# Side-chain replacements in a minibinder against an EthD family reductase

Target, an EthD family reductase from Pseudomonadota: MADKTYWKILLLMKRKPGTTMAQFEDYYENHHVPLCRPYMQGIARYFRRYLTPQPHAESGTCEELPYDVISEMWFEDEATFQGTLGYITTTVMPDEVVQDELKFFHRPTMRIATVVERETDMSV

Starting minibinder, 74 residues: NVPDFKDLSFEELVEEIRRRAEEAKRKGEPFFLVFKYRGEAYHARTEKSGKLVRVYFPEKDENGKAKSFDVPLN

This is the structural model for those sequences.
Amino acid sequence: MADKTYWKILLLMKRKPGTTMAQFEDYYENHHVPLCRPYMQGIARYFRRYLTPQPHAESGTCEELPYDVISEMWFEDEATFQGTLGYITTTVMPDEVVQDELKFFHRPTMRIATVVERETDMSV
Amino acid sequence: NVPDFKDLSFEELVEEIRRRAEEAKRKGEPFFLVFKYRGEAYHARTEKSGKLVRVYFPEKDENGKAKSFDVPLN
């Protein structure tokens, strides 16, 4: 369990102008996620990590972040990860998904990333 | 759950995709299937016209576009 390897795709997204974070989270969790479930085949874990700006001691500011959420798709299987990555970087999502996205986040700002993870063993 | 069709010939794969897509069409449902075949994962979706399924490879062609093939319906 603790040793399971995951391949990960990150979606970086900004809320639609005029939307509060509370409205954004409510819509994403309660409307958009259920709508997308039929299209999420092969995803082992799916997270939305909502970001709260924090001040940095040297800057002294709590500036607006370029993104409001990092949504993560985790895969247990490399082939399925590669297939999904290929699909989302080369094709347009189903129309009902795109139309729903337009209701609550700013699609031109959306970014897709994969990660290289380096872990430090903190147990010793 | 992602089905793995490793034991199907290509002809059998095409027929299985057609069968599932036609069932979705009969039910008035959108067709979207992720499946594995011979070590790769593919995405299949019925085109807007309803006359074919486009099956996307995980790989891109030389122009950065998804490689694909079509499965006629009806």

The site comprised the target's stretch from Asp77 to Asp95, part helix and part loop, and a loop spanning Pro38 to Gly42. All structures and binding effects described here were computed, and none was measured.

In the starting model, the binder's first strand formed backbone hydrogen bonds to target Gln41 through Phe32 and Val34, and a salt bridge to target Asp77 through Lys36. Binder Phe32, His43, Arg45 and Tyr56 surrounded target Tyr87, while binder Lys60 rested on target Thr90. Each mutant was compared with the current lead, initially the starting design. All replacements were in the binder.

## 1. p.Ala66Pro

This replacement was predicted to weaken binding. In a binder loop, Ala66 had only grazed target Thr90 and Thr91, whereas proline packed against Thr90 and Val92. However, binder His43 lost its contact with target Thr84, and binder Arg45 and Tyr56 lost their hydrogen bond and packing, respectively, with target Tyr87. The rigid ring may have gained local contact by shifting the central interface.

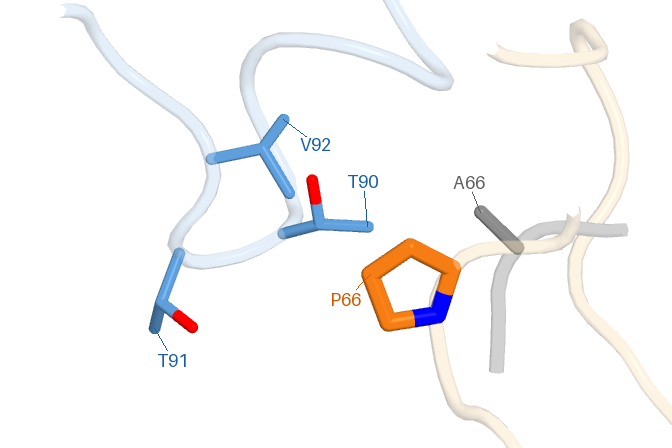
Close-up of p.Ala66Pro with target Thr90, Thr91 and Val92, showing the old side chain in gray, the new one in orange and target residues in blue. Here and below, any dashes link polar atoms that lie close in one sampled model; only those that persist from model to model count as bonds in the text.

## 2. p.Lys60Ile

The mutant ranked lower than the current lead. Both side chains packed against target Thr90 from this loop position, so the contacts did not explain the result. A flexible, charged lysine may suit the nearby polar threonines better than a branched hydrocarbon.

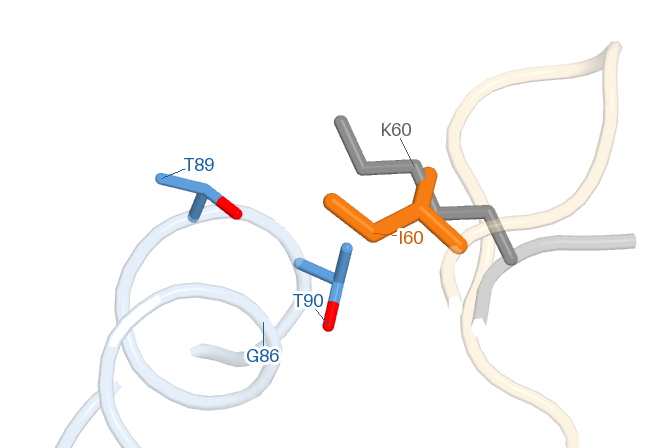
Close-up of p.Lys60Ile with target Gly86, Thr89 and Thr90.

## 3. p.Pro58Ser

Serine at this loop position was predicted to diminish binding. Like proline, it made only marginal contact with target Gln82, Gly83 and Gly86. Proline restricts backbone rotation, so its removal may have loosened the binder loop facing this helix.

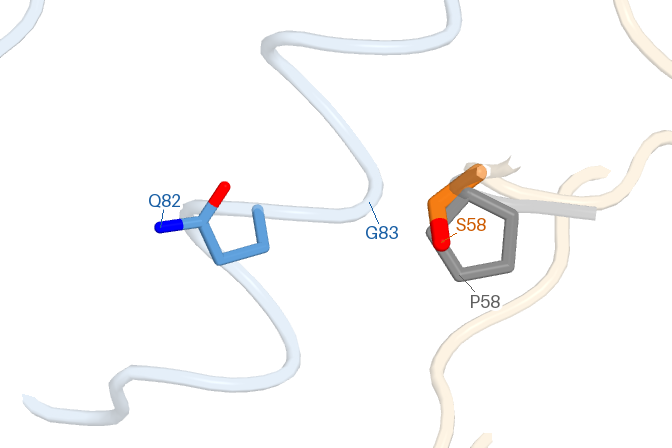
Close-up of p.Pro58Ser with target Gln82 and Gly83.

## 4. p.Pro58Glu

With glutamate at the same position, the mutant ranked far lower. No reliable bound arrangement emerged, so its contacts could not be assessed. Beyond removing proline's constraint, the replacement may have brought a charge too close to the target helix, where Gly83 and Gly86 offer no side chain to pair with it.

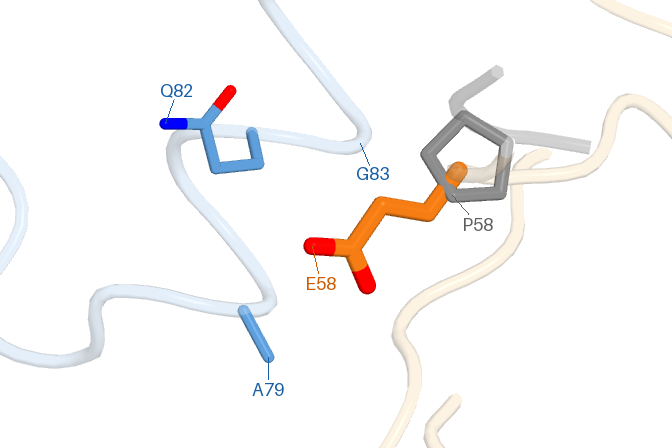
Close-up of p.Pro58Glu with target Ala79, Gln82 and Gly83.

## 5. p.Tyr56His

Predicted binding was essentially unchanged, and the current lead was kept. On the binder's third strand, Tyr56 had packed against target Tyr87 and Thr91, while the smaller histidine touched only Tyr87. Tyrosine's packing on Thr91 therefore appeared dispensable.

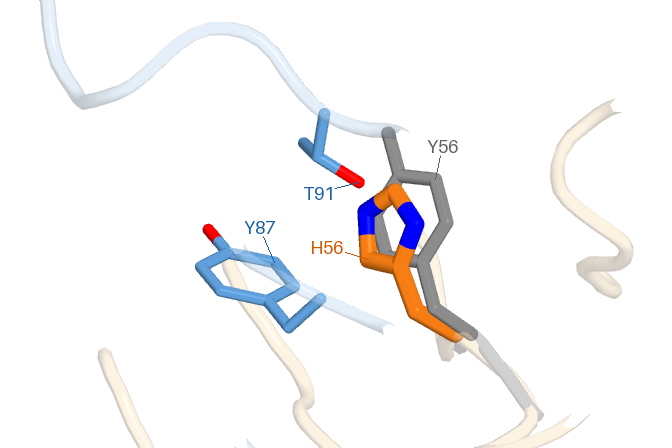
Close-up of p.Tyr56His with target Tyr87 and Thr91.

## 6. p.Val2Thr

This replacement near the binder's N terminus ranked lower. Val2 had brushed target Gln41, Gly42 and Thr80, and threonine kept only the last two of these slight contacts. The side chains are similar in shape, so exchanging a methyl for a hydroxyl may have been unfavorable, although such faint contacts gave little evidence.

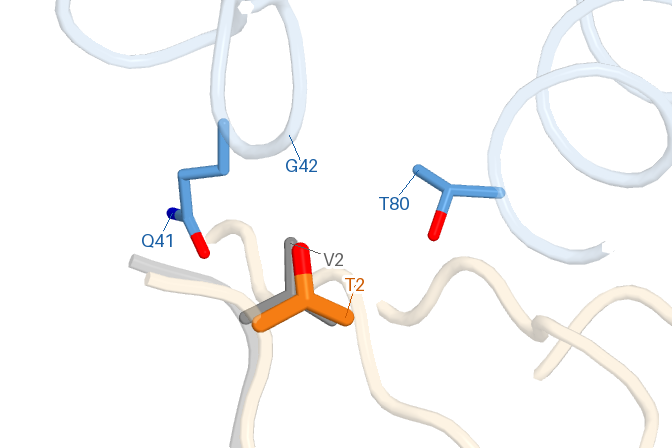
Close-up of p.Val2Thr with target Gln41, Gly42 and Thr80.

## 7. p.Leu33Glu

Glutamate was predicted to strengthen binding, and this mutant became the current lead. Position 33, on the first strand, made only glancing contact with target Gln41 before and after the change, but neighboring binder Phe32 gained packing against target Pro94. The benefit may thus have been indirect, through a small adjustment in how the strand sat.

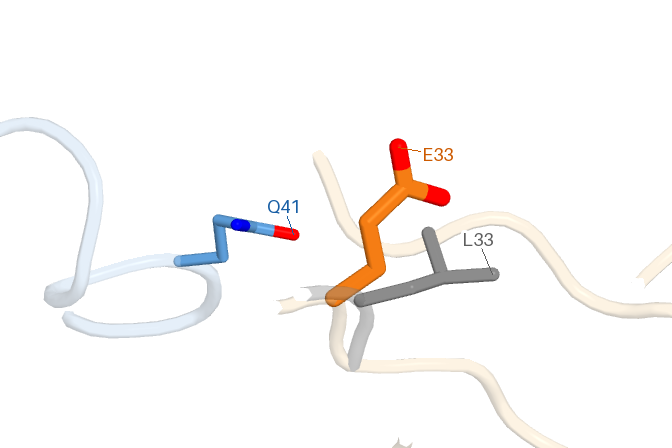
Close-up of p.Leu33Glu with target Gln41.

## 8. p.His43Tyr

The mutant ranked about level with the current lead and was not retained. On the second strand, tyrosine preserved histidine's packing against target Gly83, Thr84 and Tyr87 and added a hydrogen bond to Thr84. Binder Phe32 also gained contact with target Met93, but binder Val34 lost its backbone hydrogen bond to target Gln41. These gains and the loss may have offset each other.

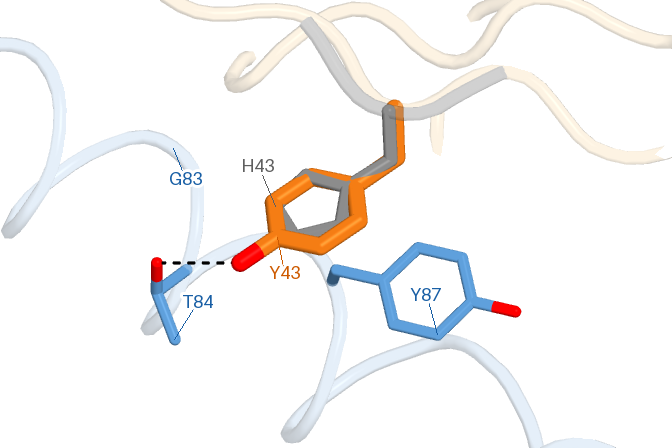
Close-up of p.His43Tyr with target Gly83, Thr84 and Tyr87.

## 9. p.Tyr56Asn

A boost in binding was predicted for asparagine, which was carried forward alongside Glu33. It still packed against target Tyr87, and it formed a hydrogen bond to target Thr91 where tyrosine had only packed. Histidine had made no such bond, suggesting that the gain came from a well-placed amide rather than from smaller size alone.

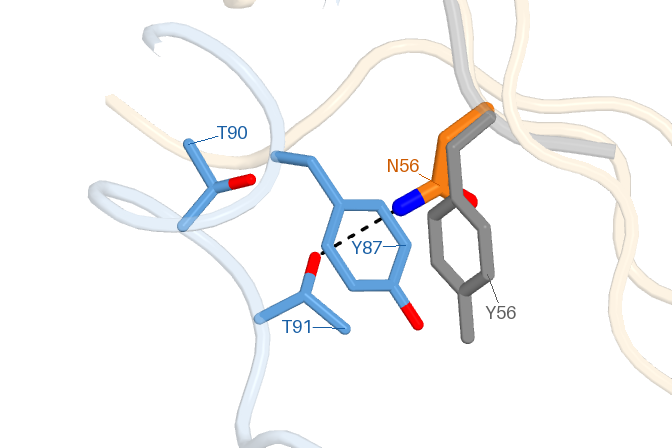
Close-up of p.Tyr56Asn with target Tyr87, Thr90 and Thr91.

## 10. p.Ser68Thr

This mutant ranked higher and became the current lead, now carrying Glu33, Asn56 and Thr68. Neither serine nor threonine at this fourth-strand position contacted the target consistently, and packing between binder Ala66 and target Thr90 was lost. The contacts therefore did not account for the gain. Threonine's preference for strand conformations may have steadied the binder's fold.

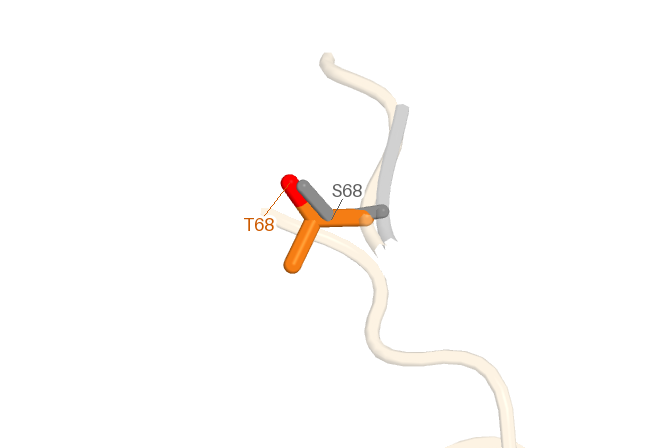
Close-up of p.Ser68Thr, with no target residue near enough to be drawn.

## 11. p.Gly39Ala

Adding a methyl group here was predicted to weaken binding greatly. Gly39 lay in the loop between the first two strands, just within reach of target Ala79, and the mutant could not be placed on the target with confidence. Glycine permits backbone angles that are unfavorable for alanine, and this turn may have depended on them.

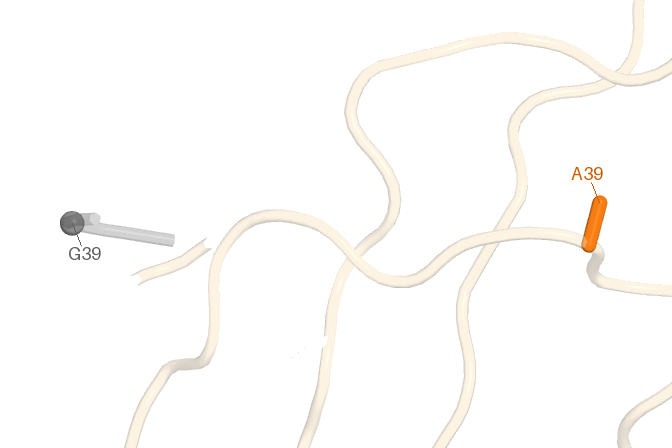
Close-up of p.Gly39Ala laid onto the earlier design's pose, with no target residue near enough to be drawn.

## 12. p.Asn56Tyr

Restoring the original tyrosine lowered the ranking. Contact with target Tyr87 persisted, but the hydrogen bond to target Thr91 reverted to packing, and binder His43 lost contact with target Gly83. The reversal supported the preference for asparagine, this time with Thr68 present.

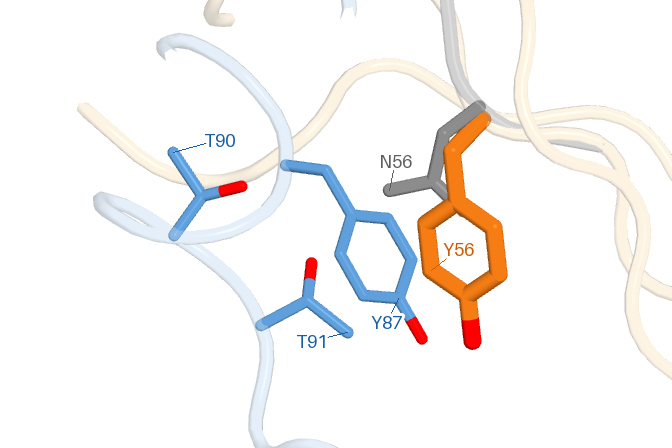
Close-up of p.Asn56Tyr with target Tyr87, Thr90 and Thr91.

## 13. p.Val34Ser

Binding was predicted to diminish with serine on the first strand. The backbone hydrogen bond to target Gln41 survived, but valine's packing against that residue disappeared. Binder Val2 moved into closer contact with target Gln41, evidently without compensating. Valine probably contributed both a nonpolar surface and a stronger preference for strand geometry.

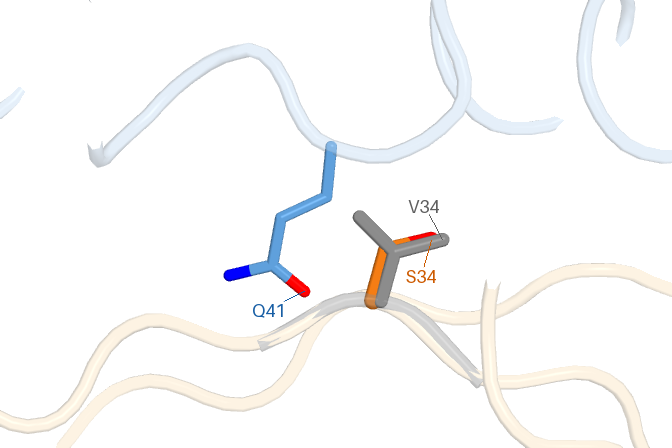
Close-up of p.Val34Ser with target Gln41.

## 14. p.Val2Thr

Retested on the current lead, this replacement again ranked lower. Valine had lightly touched target Gln41 and Gly42, whereas threonine reached only Gly42. The same contact faded in both backgrounds, consistent with a preference for a nonpolar group near target Gln41.

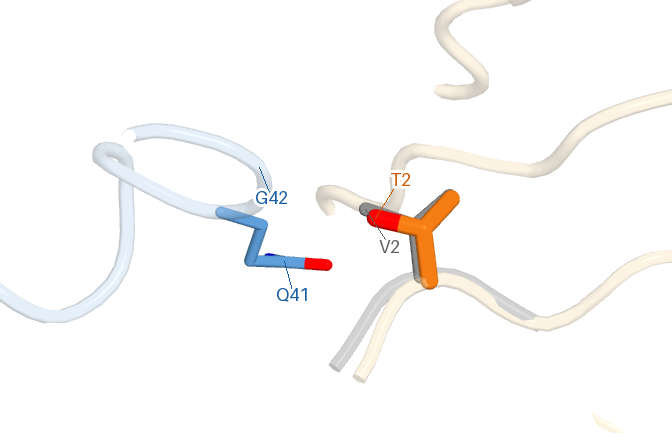
Close-up of p.Val2Thr with target Gln41 and Gly42.

## 15. p.Ala66Asp

The aspartate mutant ranked far lower. Alanine had sat at the margin of target Thr90 and Thr91, and the mutant yielded no dependable model of the complex. Together with the proline result, this suggested little tolerance for larger side chains here, with charge possibly adding a further penalty.

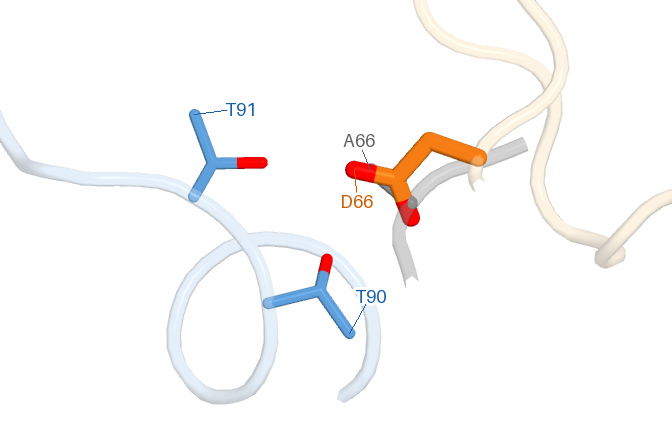
Close-up of p.Ala66Asp with target Thr90 and Thr91.

## 16. p.Pro58Gln

Glutamine was predicted to weaken binding. It packed against target Gln82, which proline had only skimmed, and binder Ala41 gained contact with target Ala79. Serine, glutamate and glutamine had all ranked below proline, pointing to loop shape as more important here than added contact.

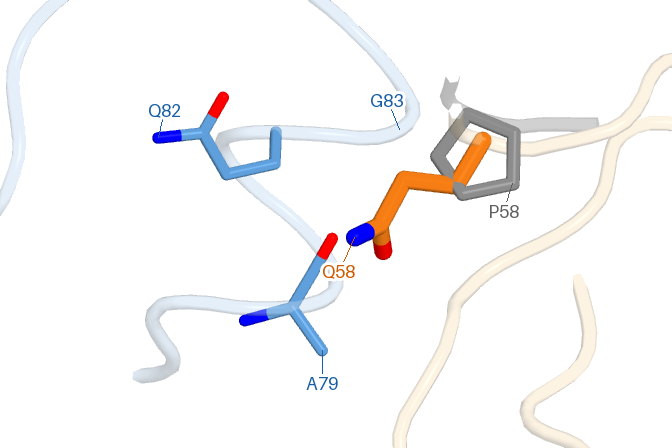
Close-up of p.Pro58Gln with target Ala79, Gln82 and Gly83.

## Final design

The best design was p.Leu33Glu+p.Tyr56Asn+p.Ser68Thr. It ranked far higher than the starting design, and its interface was predicted with confidence.

Final sequence: NVPDFKDLSFEELVEEIRRRAEEAKRKGEPFFEVFKYRGEAYHARTEKSGKLVRVNFPEKDENGKAKTFDVPLN

Besides the Asn56 hydrogen bond, the final model showed binder Phe32 extending its packing to target Met93 and Pro94. Binder Lys48 formed a salt bridge with target Asp95, and binder Lys60 a hydrogen bond with target Thr89. Neither lysine interaction could be assigned to a single replacement.

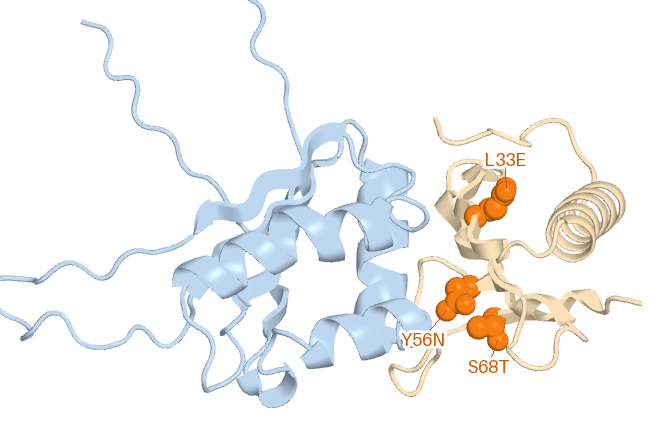
The final complex, with the target in pale blue, the binder in pale orange and side chains that differ from the start as orange spheres.

## What the predictions favored

The modelled interface centered on target Tyr87 and Gln41. Binder Phe32 supplied an aromatic ring against target Tyr39, Tyr87, Met93 and Pro94, while binder Arg45 hydrogen-bonded to target Tyr87 and the Val92 backbone. Binder Lys36 and Lys48 paired with target Asp77 and Asp95. These four binder residues were never replaced, so their roles rested on contacts alone.

Among the tested binder positions, the predictions favored valine at 34, bonding to and packing on target Gln41, and an aromatic ring at 43, either histidine or tyrosine, over the target helix. They also favored asparagine's short amide at 56 for target Thr91, and lysine at 60 beside target Thr89 and Thr90. Glu33 and Thr68 were preferred despite little or no direct contact.

Binder Val2, Gly39, Pro58 and Ala66 were best left unchanged, although they lay at the fringe of the interface. The predictions most strongly disfavored an acidic side chain at 58 or 66 and alanine in place of Gly39.